The starting design was a 92-residue minibinder whose first strand lay alongside the N-terminal strand of its target, a PPC domain-containing protein from unclassified Candidatus Bipolaricaulota. All structures and outcomes here were predicted by a model, so experiments might show something different.

Target sequence: MIEVRKEEDVFVRMFDGEDLLAGLSGLSVDSALILGGIGMVRDLRLGYWNGNAYEEHRIDEPTELLTMQGNIAMHGSERVVHCHASVARRDGTVAGGHLLAAKVANTAEIALRLPPGISLERREEATGLIGLYPTG

Starting binder: MVEVRIVPYKPGQYKEILKFVLENIKEDMIITIEKPYKVKKEGEEFLESFYEYTGKIGLDEGEFNGFDVNIEYFYKGNKLIIIIEFKKIKSN

Here is the predicted structure of the unmutated complex.
Amino acid sequence: MIEVRKEEDVFVRMFDGEDLLAGLSGLSVDSALILGGIGMVRDLRLGYWNGNAYEEHRIDEPTELLTMQGNIAMHGSERVVHCHASVARRDGTVAGGHLLAAKVANTAEIALRLPPGISLERREEATGLIGLYPTG
Amino acid sequence: MVEVRIVPYKPGQYKEILKFVLENIKEDMIITIEKPYKVKKEGEEFLESFYEYTGKIGLDEGEFNGFDVNIEYFYKGNKLIIIIEFKKIKSN
């Protein structure tokens, strides 16, 4: 992985075989916007929240990463990478959801922004949601 | 100032990345190379290879392409951390 940072702008290149979420967690930032990501992924796990749990969909073959957006925030001392993604299969059909896991196939190119003067925190709510609370 | 962090996934991968970054350096920069290891000897061997490579390309402490260069390293949490700091030399 290569990370280039200047002021609030962060650009990341990941290489074939790297763990996508582990790489983003490894940026060691407490608050960030994930503005977009493109490339290819494999061993993909996508989630749909059904009210009680994530329903998982697994796509093992390489897919084109069309969209990836989200944030990085702290839940206590835990860094939480929260992303949604969409991918295209070889036949052009699209799948998407909550990004649970992926490996980089070939490349991933990801743009982030650090929100100056804003901290992103997560807190457990009475409903059980680990909700996002921006503070300034 | 530009901050560059390289986490090599494969042995030697950092060399091509580092070469490209050095060819395009224009302002004050910090380059950090983070090498995880299972045993400290792997980190020590990586560090030896790093200094061998930087010697080959003429990157030493002192002056490089109009920058003052400082190089330091330390071991932390089963990682070797190498920090290369570039400070632009002012002409007066």

Backbone hydrogen bonds joined binder E3, R5 and V7 to target R5, E3 and M1, respectively. Binder R5 also formed a salt bridge with target E3 and a hydrogen bond to the backbone of target G26. Binder V4 rested against target I2 and V4, while binder V2 leaned on target K6, which paired its charge with binder E27.

From the binder's first helix, I17 touched target I2 and F15, and Q13 also met F15. In a loop, binder Y9 lay against target G17 and E18 and hydrogen-bonded to the G17 backbone.

## Mutant 1: position 17

With I17->L in the first helix, predicted binding was stronger, and this became the working design. Leucine kept the contacts with target I2 and F15, and binder I6 now met target I2 as well. Moving the side chain's branch outward may have let these hydrophobic groups fit together better.

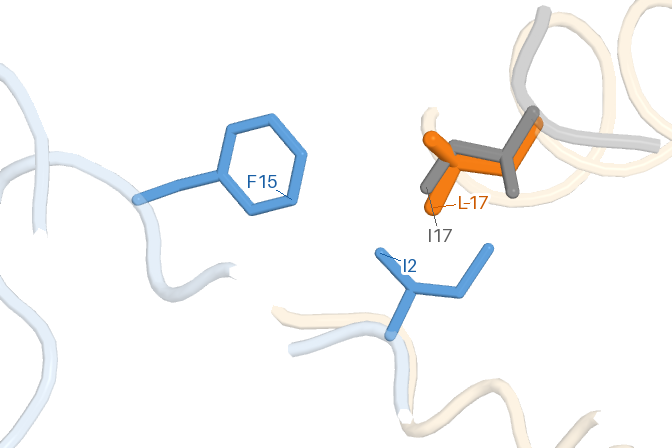
I17->L beside target I2 and F15, with the old side chain in gray, the new one in orange and target residues in blue. The close-ups each come from a single predicted structure, whose polar contacts are dashed; some don't hold up in repeat predictions, and the text doesn't count them.

## Mutant 2: positions 2 and 5

The first-strand edits V2->R/R5->K made predicted binding far weaker, and the binder could no longer be placed reliably. Arginine at position 2 would bring a positive charge near target K6, while lysine might not span target E3 and G26 as arginine had. Either edit could have been responsible.

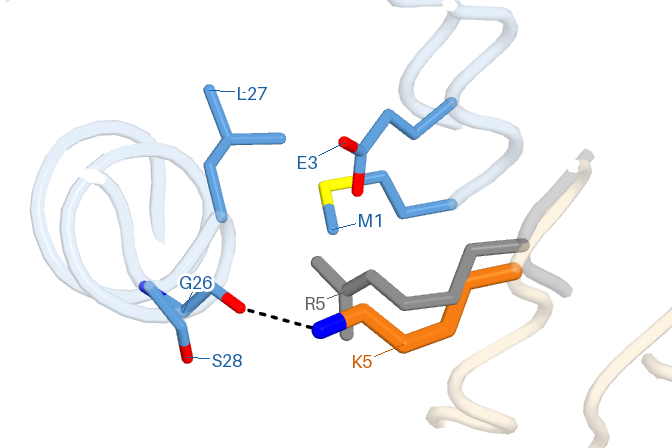
R5->K with target M1, E3, G26, L27 and S28.

## Mutant 3: positions 21 and 27

Predicted binding was greatly reduced by V21->I/E27->D. In the binder's helix, I21 only grazed target I2, as valine had, and in the loop D27 kept the salt bridge to target K6. The shorter acid or the bulkier helix residue may have strained the fit, but the contacts did not explain the loss.

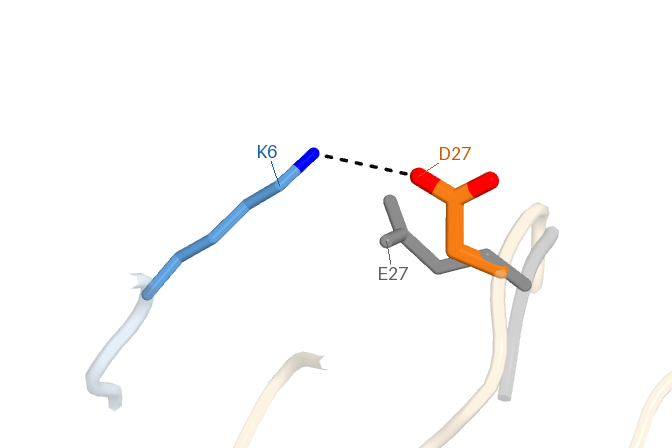
E27->D next to target K6.

## Mutant 4: positions 7 and 17

After V7->Y/L17->E, predicted binding was much weaker. Tyrosine kept the backbone bond to target M1, packed against that residue and hydrogen-bonded to target E3. Glutamate, however, lost target F15 and retained only I2.

Binder V4 and I6 both lost target I2, and binder R5 gained packing against target E3 but lost its bond to G26. A charge in the hydrophobic patch was a plausible cause, though the tyrosine may have contributed.

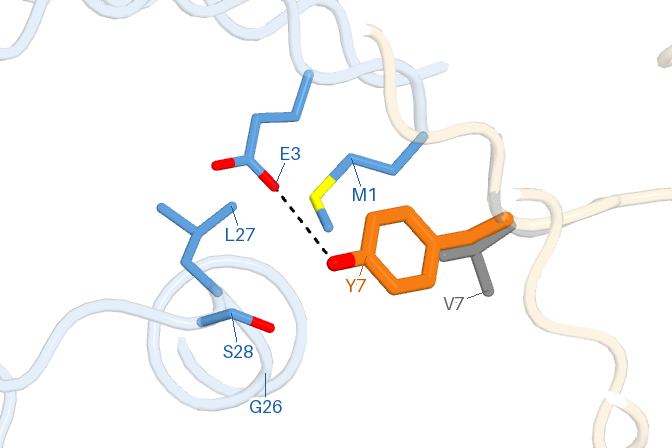
V7->Y with target M1, E3, G26, L27 and S28.

## Mutant 5: positions 17, 25, 35 and 70

The combination L17->I/I25->V/K35->A/N70->A reduced predicted binding. Isoleucine still touched target I2 and F15, but binder I6 lost target I2, reversing the gain from mutant 1. That fitted a preference for leucine, although the other three edits, at sites without lasting target contact, could also have mattered.

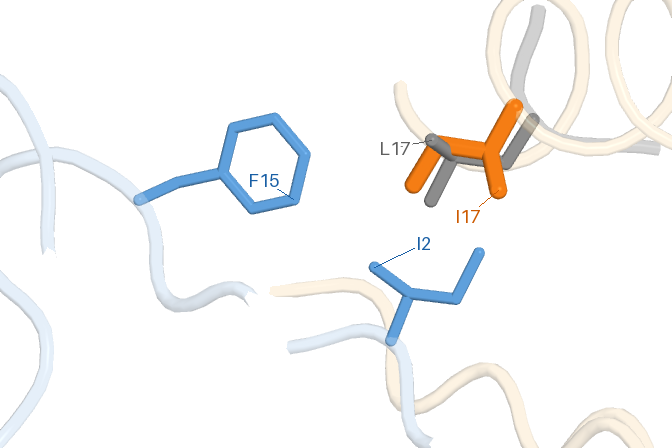
L17->I beside target I2 and F15.

## Mutant 6: positions 5 and 6

Predicted binding was far weaker with R5->N/I6->G, and no dependable bound arrangement emerged. Asparagine lacked the charge and reach that arginine had used at target E3 and G26. Glycine removed the side chain that met target I2 and may also have loosened the pairing strand.

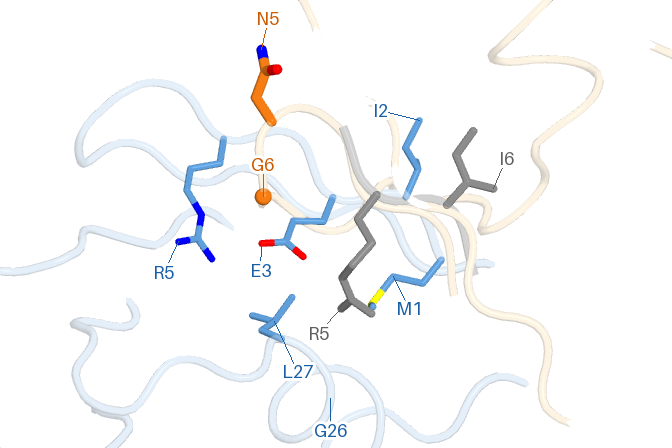
R5->N/I6->G laid onto the earlier design's pose, near target I2, E3 and G26.

## Mutant 7: position 4

On its own, V4->A sharply reduced predicted binding. Valine had nestled against target I2 and V4, whereas alanine only brushed target E3 and V4. Losing two methyl groups probably left a gap in the hydrophobic packing, and alanine's lower preference for strands may have added to the cost.

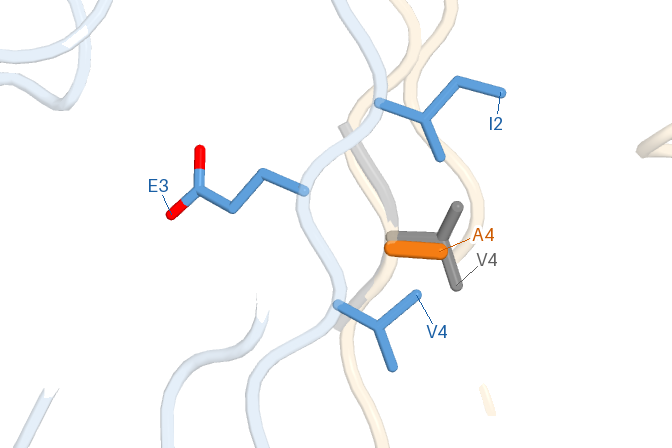
V4->A facing target I2, E3 and V4.

## Mutant 8: positions 14 and 86

Y14->E/F86->L improved predicted binding, and both edits joined L17 in the working design. Neither site, in the first helix and fourth strand respectively, held a steady target contact before or after. Binder R5 gained packing against target E3, suggesting an indirect adjustment that could not be assigned to either edit.

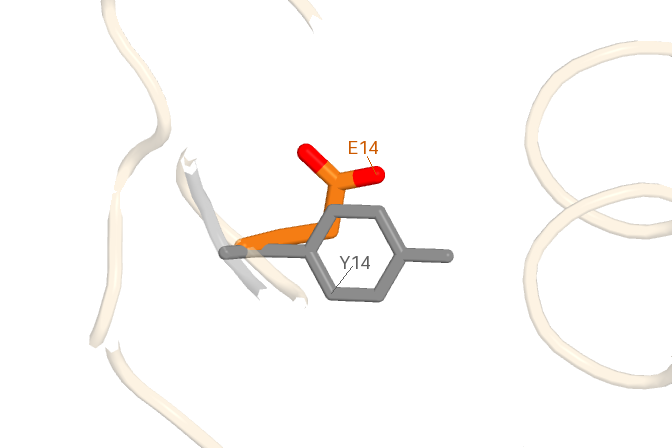
Y14->E, with no target residue close enough to draw.

## Mutant 9: positions 2 and 7

With V2->T/V7->L, predicted binding was much weaker. Threonine merely skimmed target V4, R5 and K6, where valine had packed against K6. Leucine kept the backbone bond to target M1 and added packing there, and binder R5 gained a hydrogen bond to the backbone of target L27. Those additions apparently could not make up for replacing two valines well suited to the strand.

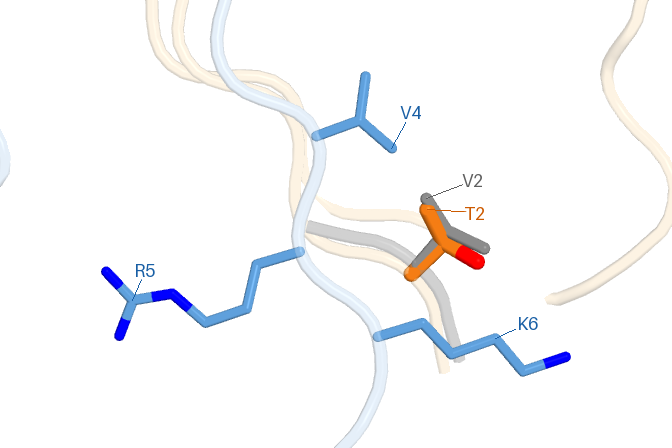
V2->T beside target V4, R5 and K6.

## Mutant 10: positions 3, 5, 6 and 13

Predicted binding was greatly reduced by E3->Q/R5->F/I6->M/Q13->F, leaving the binder's placement uncertain. Phenylalanine at position 5 could not supply the salt bridge to target E3, a likely cost. The side chains that had met target I2 and F15 changed too, so no single edit could be blamed.

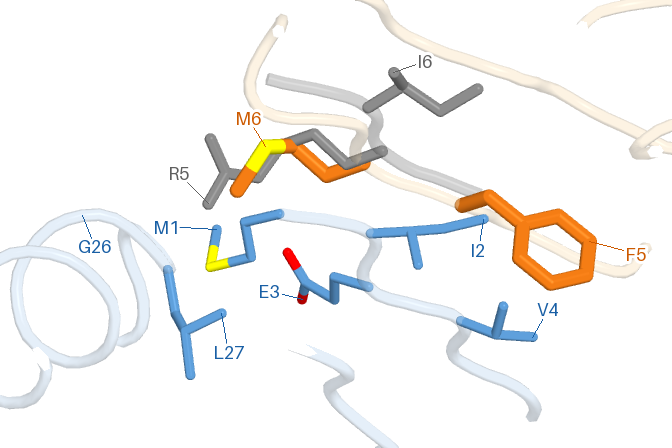
R5->F/I6->M laid onto the earlier design's pose, near target I2, E3, V4 and G26.

## Mutant 11: position 67

F67->Y left predicted binding essentially unchanged and was not kept. Neither ring at this third-strand site engaged the target consistently, so the added hydroxyl probably had little to offer the interface.

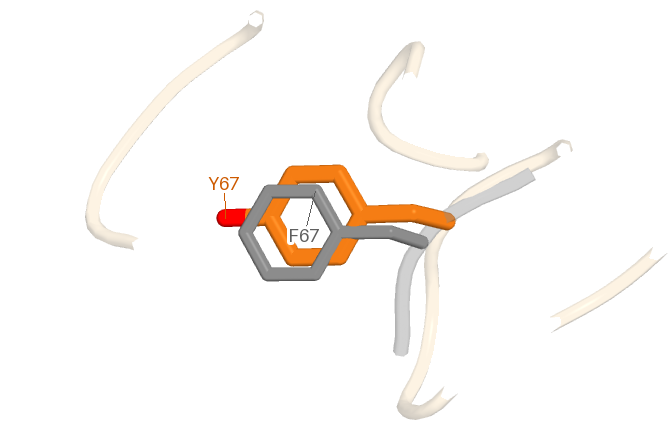
F67->Y, with no target residue near enough to show.

## Mutant 12: positions 5 and 46

For R5->D/F46->Y, predicted binding was far weaker. Aspartate preserved the backbone bond to target E3 but lost the salt bridge, the packing and the bond to target G26. It also put a negative charge beside that glutamate. Repulsion was the likeliest explanation, since binder position 46, in the second helix, had no lasting target contact either way.

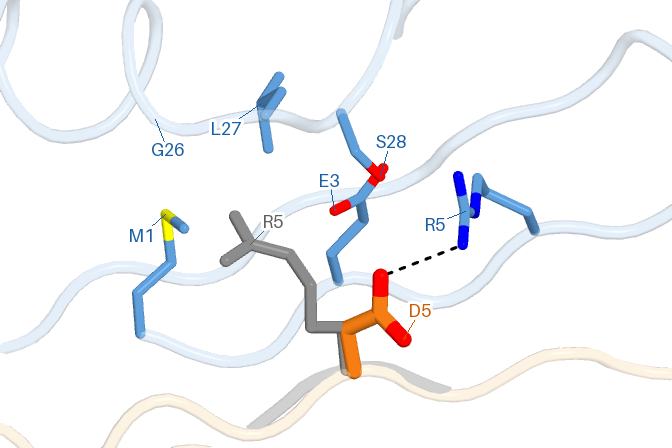
R5->D among target residues including E3, R5 and G26.

## Mutant 13: positions 3 and 7

E3->V/V7->I gave weaker predicted binding. Both strand positions kept their backbone bonds, to target R5 and M1 respectively, and neither gained packing. The contacts offered no clear reason for the decline.

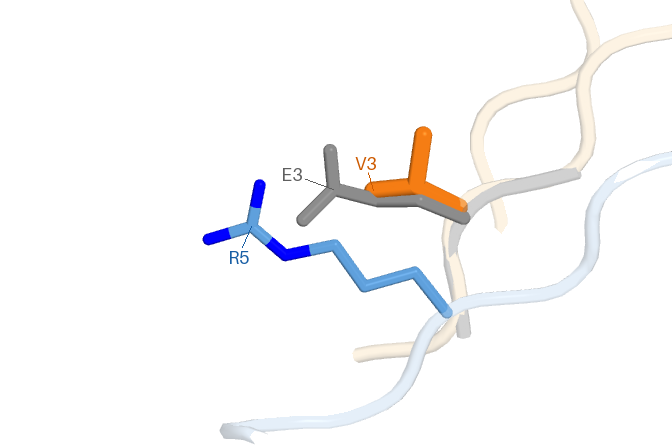
E3->V opposite target R5.

## Mutant 14: positions 3, 9, 25 and 54

Predicted binding was stronger with E3->L/Y9->H/I25->V/T54->V, and all four edits entered the working design. Leucine kept the backbone bond to target R5 and added packing, plausibly along arginine's hydrocarbon stem. Histidine stayed against target G17 and E18 but lacked tyrosine's hydrogen bond. Binder positions 25 and 54 still made no steady contact. The new packing may have helped, but it was never tested alone.

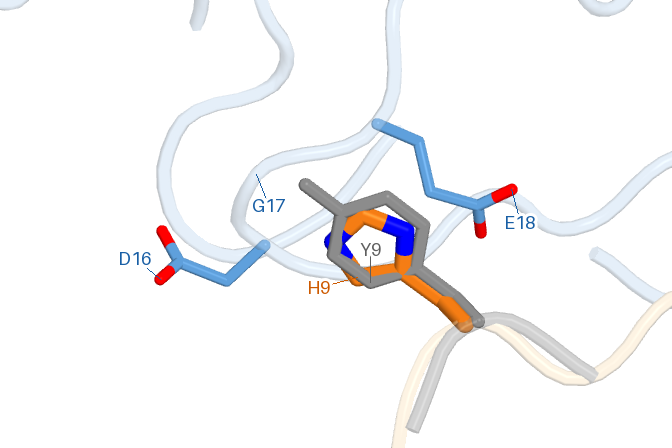
Y9->H beside target D16, G17 and E18.

## Mutant 15: positions 3, 4, 9 and 54

L3->E/V4->E/H9->E/V54->D greatly reduced predicted binding, and the model found no convincing placement. Among the four new acids, binder E4 would face hydrophobic target I2 and V4, and binder E9 would approach acidic target E18. Both buried charge and repulsion may have contributed.

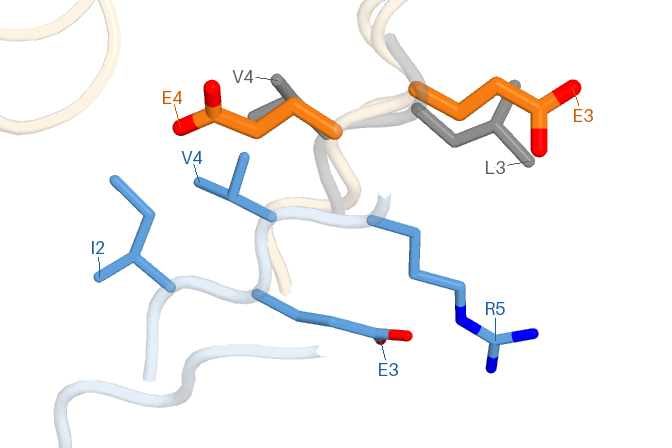
L3->E/V4->E with target I2, E3, V4 and R5.

## Mutant 16: position 49

After S49->D, predicted binding was about the same, and the working design kept its serine. This second-helix site had no persistent target contact with either residue, which probably explained its tolerance of a charge.

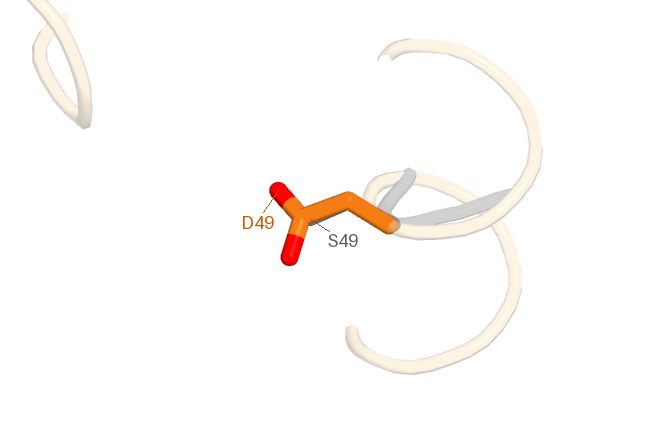
S49->D, with no target residue within drawing range.

## Mutant 17: positions 2 and 27

Predicted binding was weaker with V2->A/E27->D. Both positions let go of target K6: alanine only grazed target R5, and aspartate lost the packing and salt bridge that glutamate had made. The shorter side chains seemed to fall short of the lysine in this design.

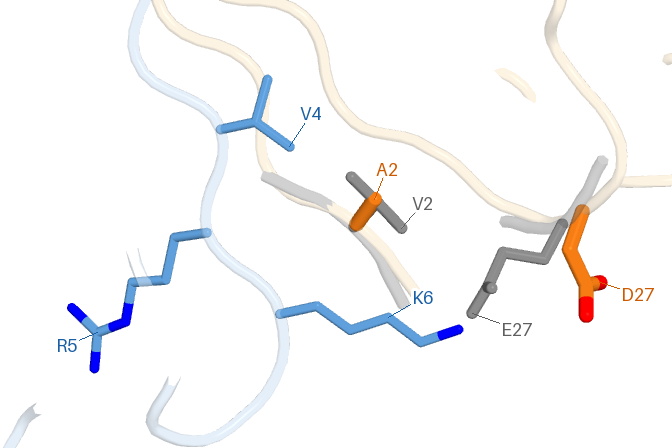
V2->A/E27->D with target V4, R5 and K6.

## The final design

Mutant 14 was the best overall, carrying E3->L/Y9->H/Y14->E/I17->L/I25->V/T54->V/F86->L. Its predicted binding was far stronger than that of the starting design, and its interface was modelled with confidence.

Final binder: MVLVRIVPHKPGQEKELLKFVLENVKEDMIITIEKPYKVKKEGEEFLESFYEYVGKIGLDEGEFNGFDVNIEYFYKGNKLIIIIELKKIKSN

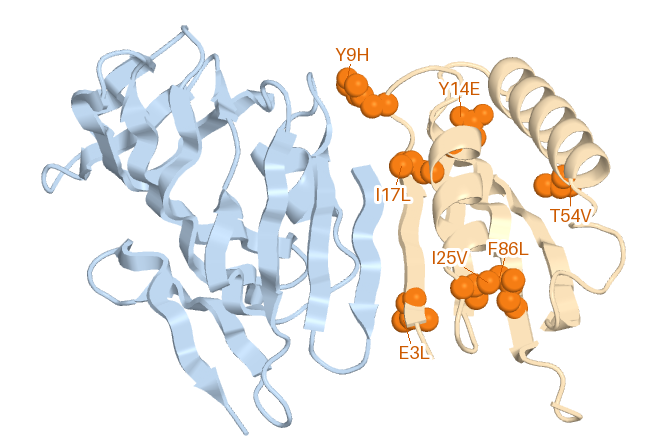
The whole final complex, with the target in pale blue, the binder in pale orange and side chains that differ from the start as orange spheres.

The predictions favored a binder strand paired through positions 3, 5 and 7 with target R5, E3 and M1. Along it, they preferred valine at position 4 against target I2 and V4, and arginine at position 5 to reach target E3 and G26. Every mutant lacking that arginine fared far worse, though each carried other edits too.

Around this center, the favored binder had hydrophobic I6 at target I2, L17 and Q13 at target F15, and V2 with the long acid E27 at target K6. Binder L3 against target R5 and H9 against target G17 and E18 were favored as part of a group of edits.

The predictions argued against shrinking binder position 4 and, from combined edits, against acids facing target E3 or the hydrophobic patch, glycine in the pairing strand, and shorter side chains around target K6. Larger replacements for binder V7 appeared only in mutants with weaker predicted binding, even when they added contacts, so valine remained the preferred residue there.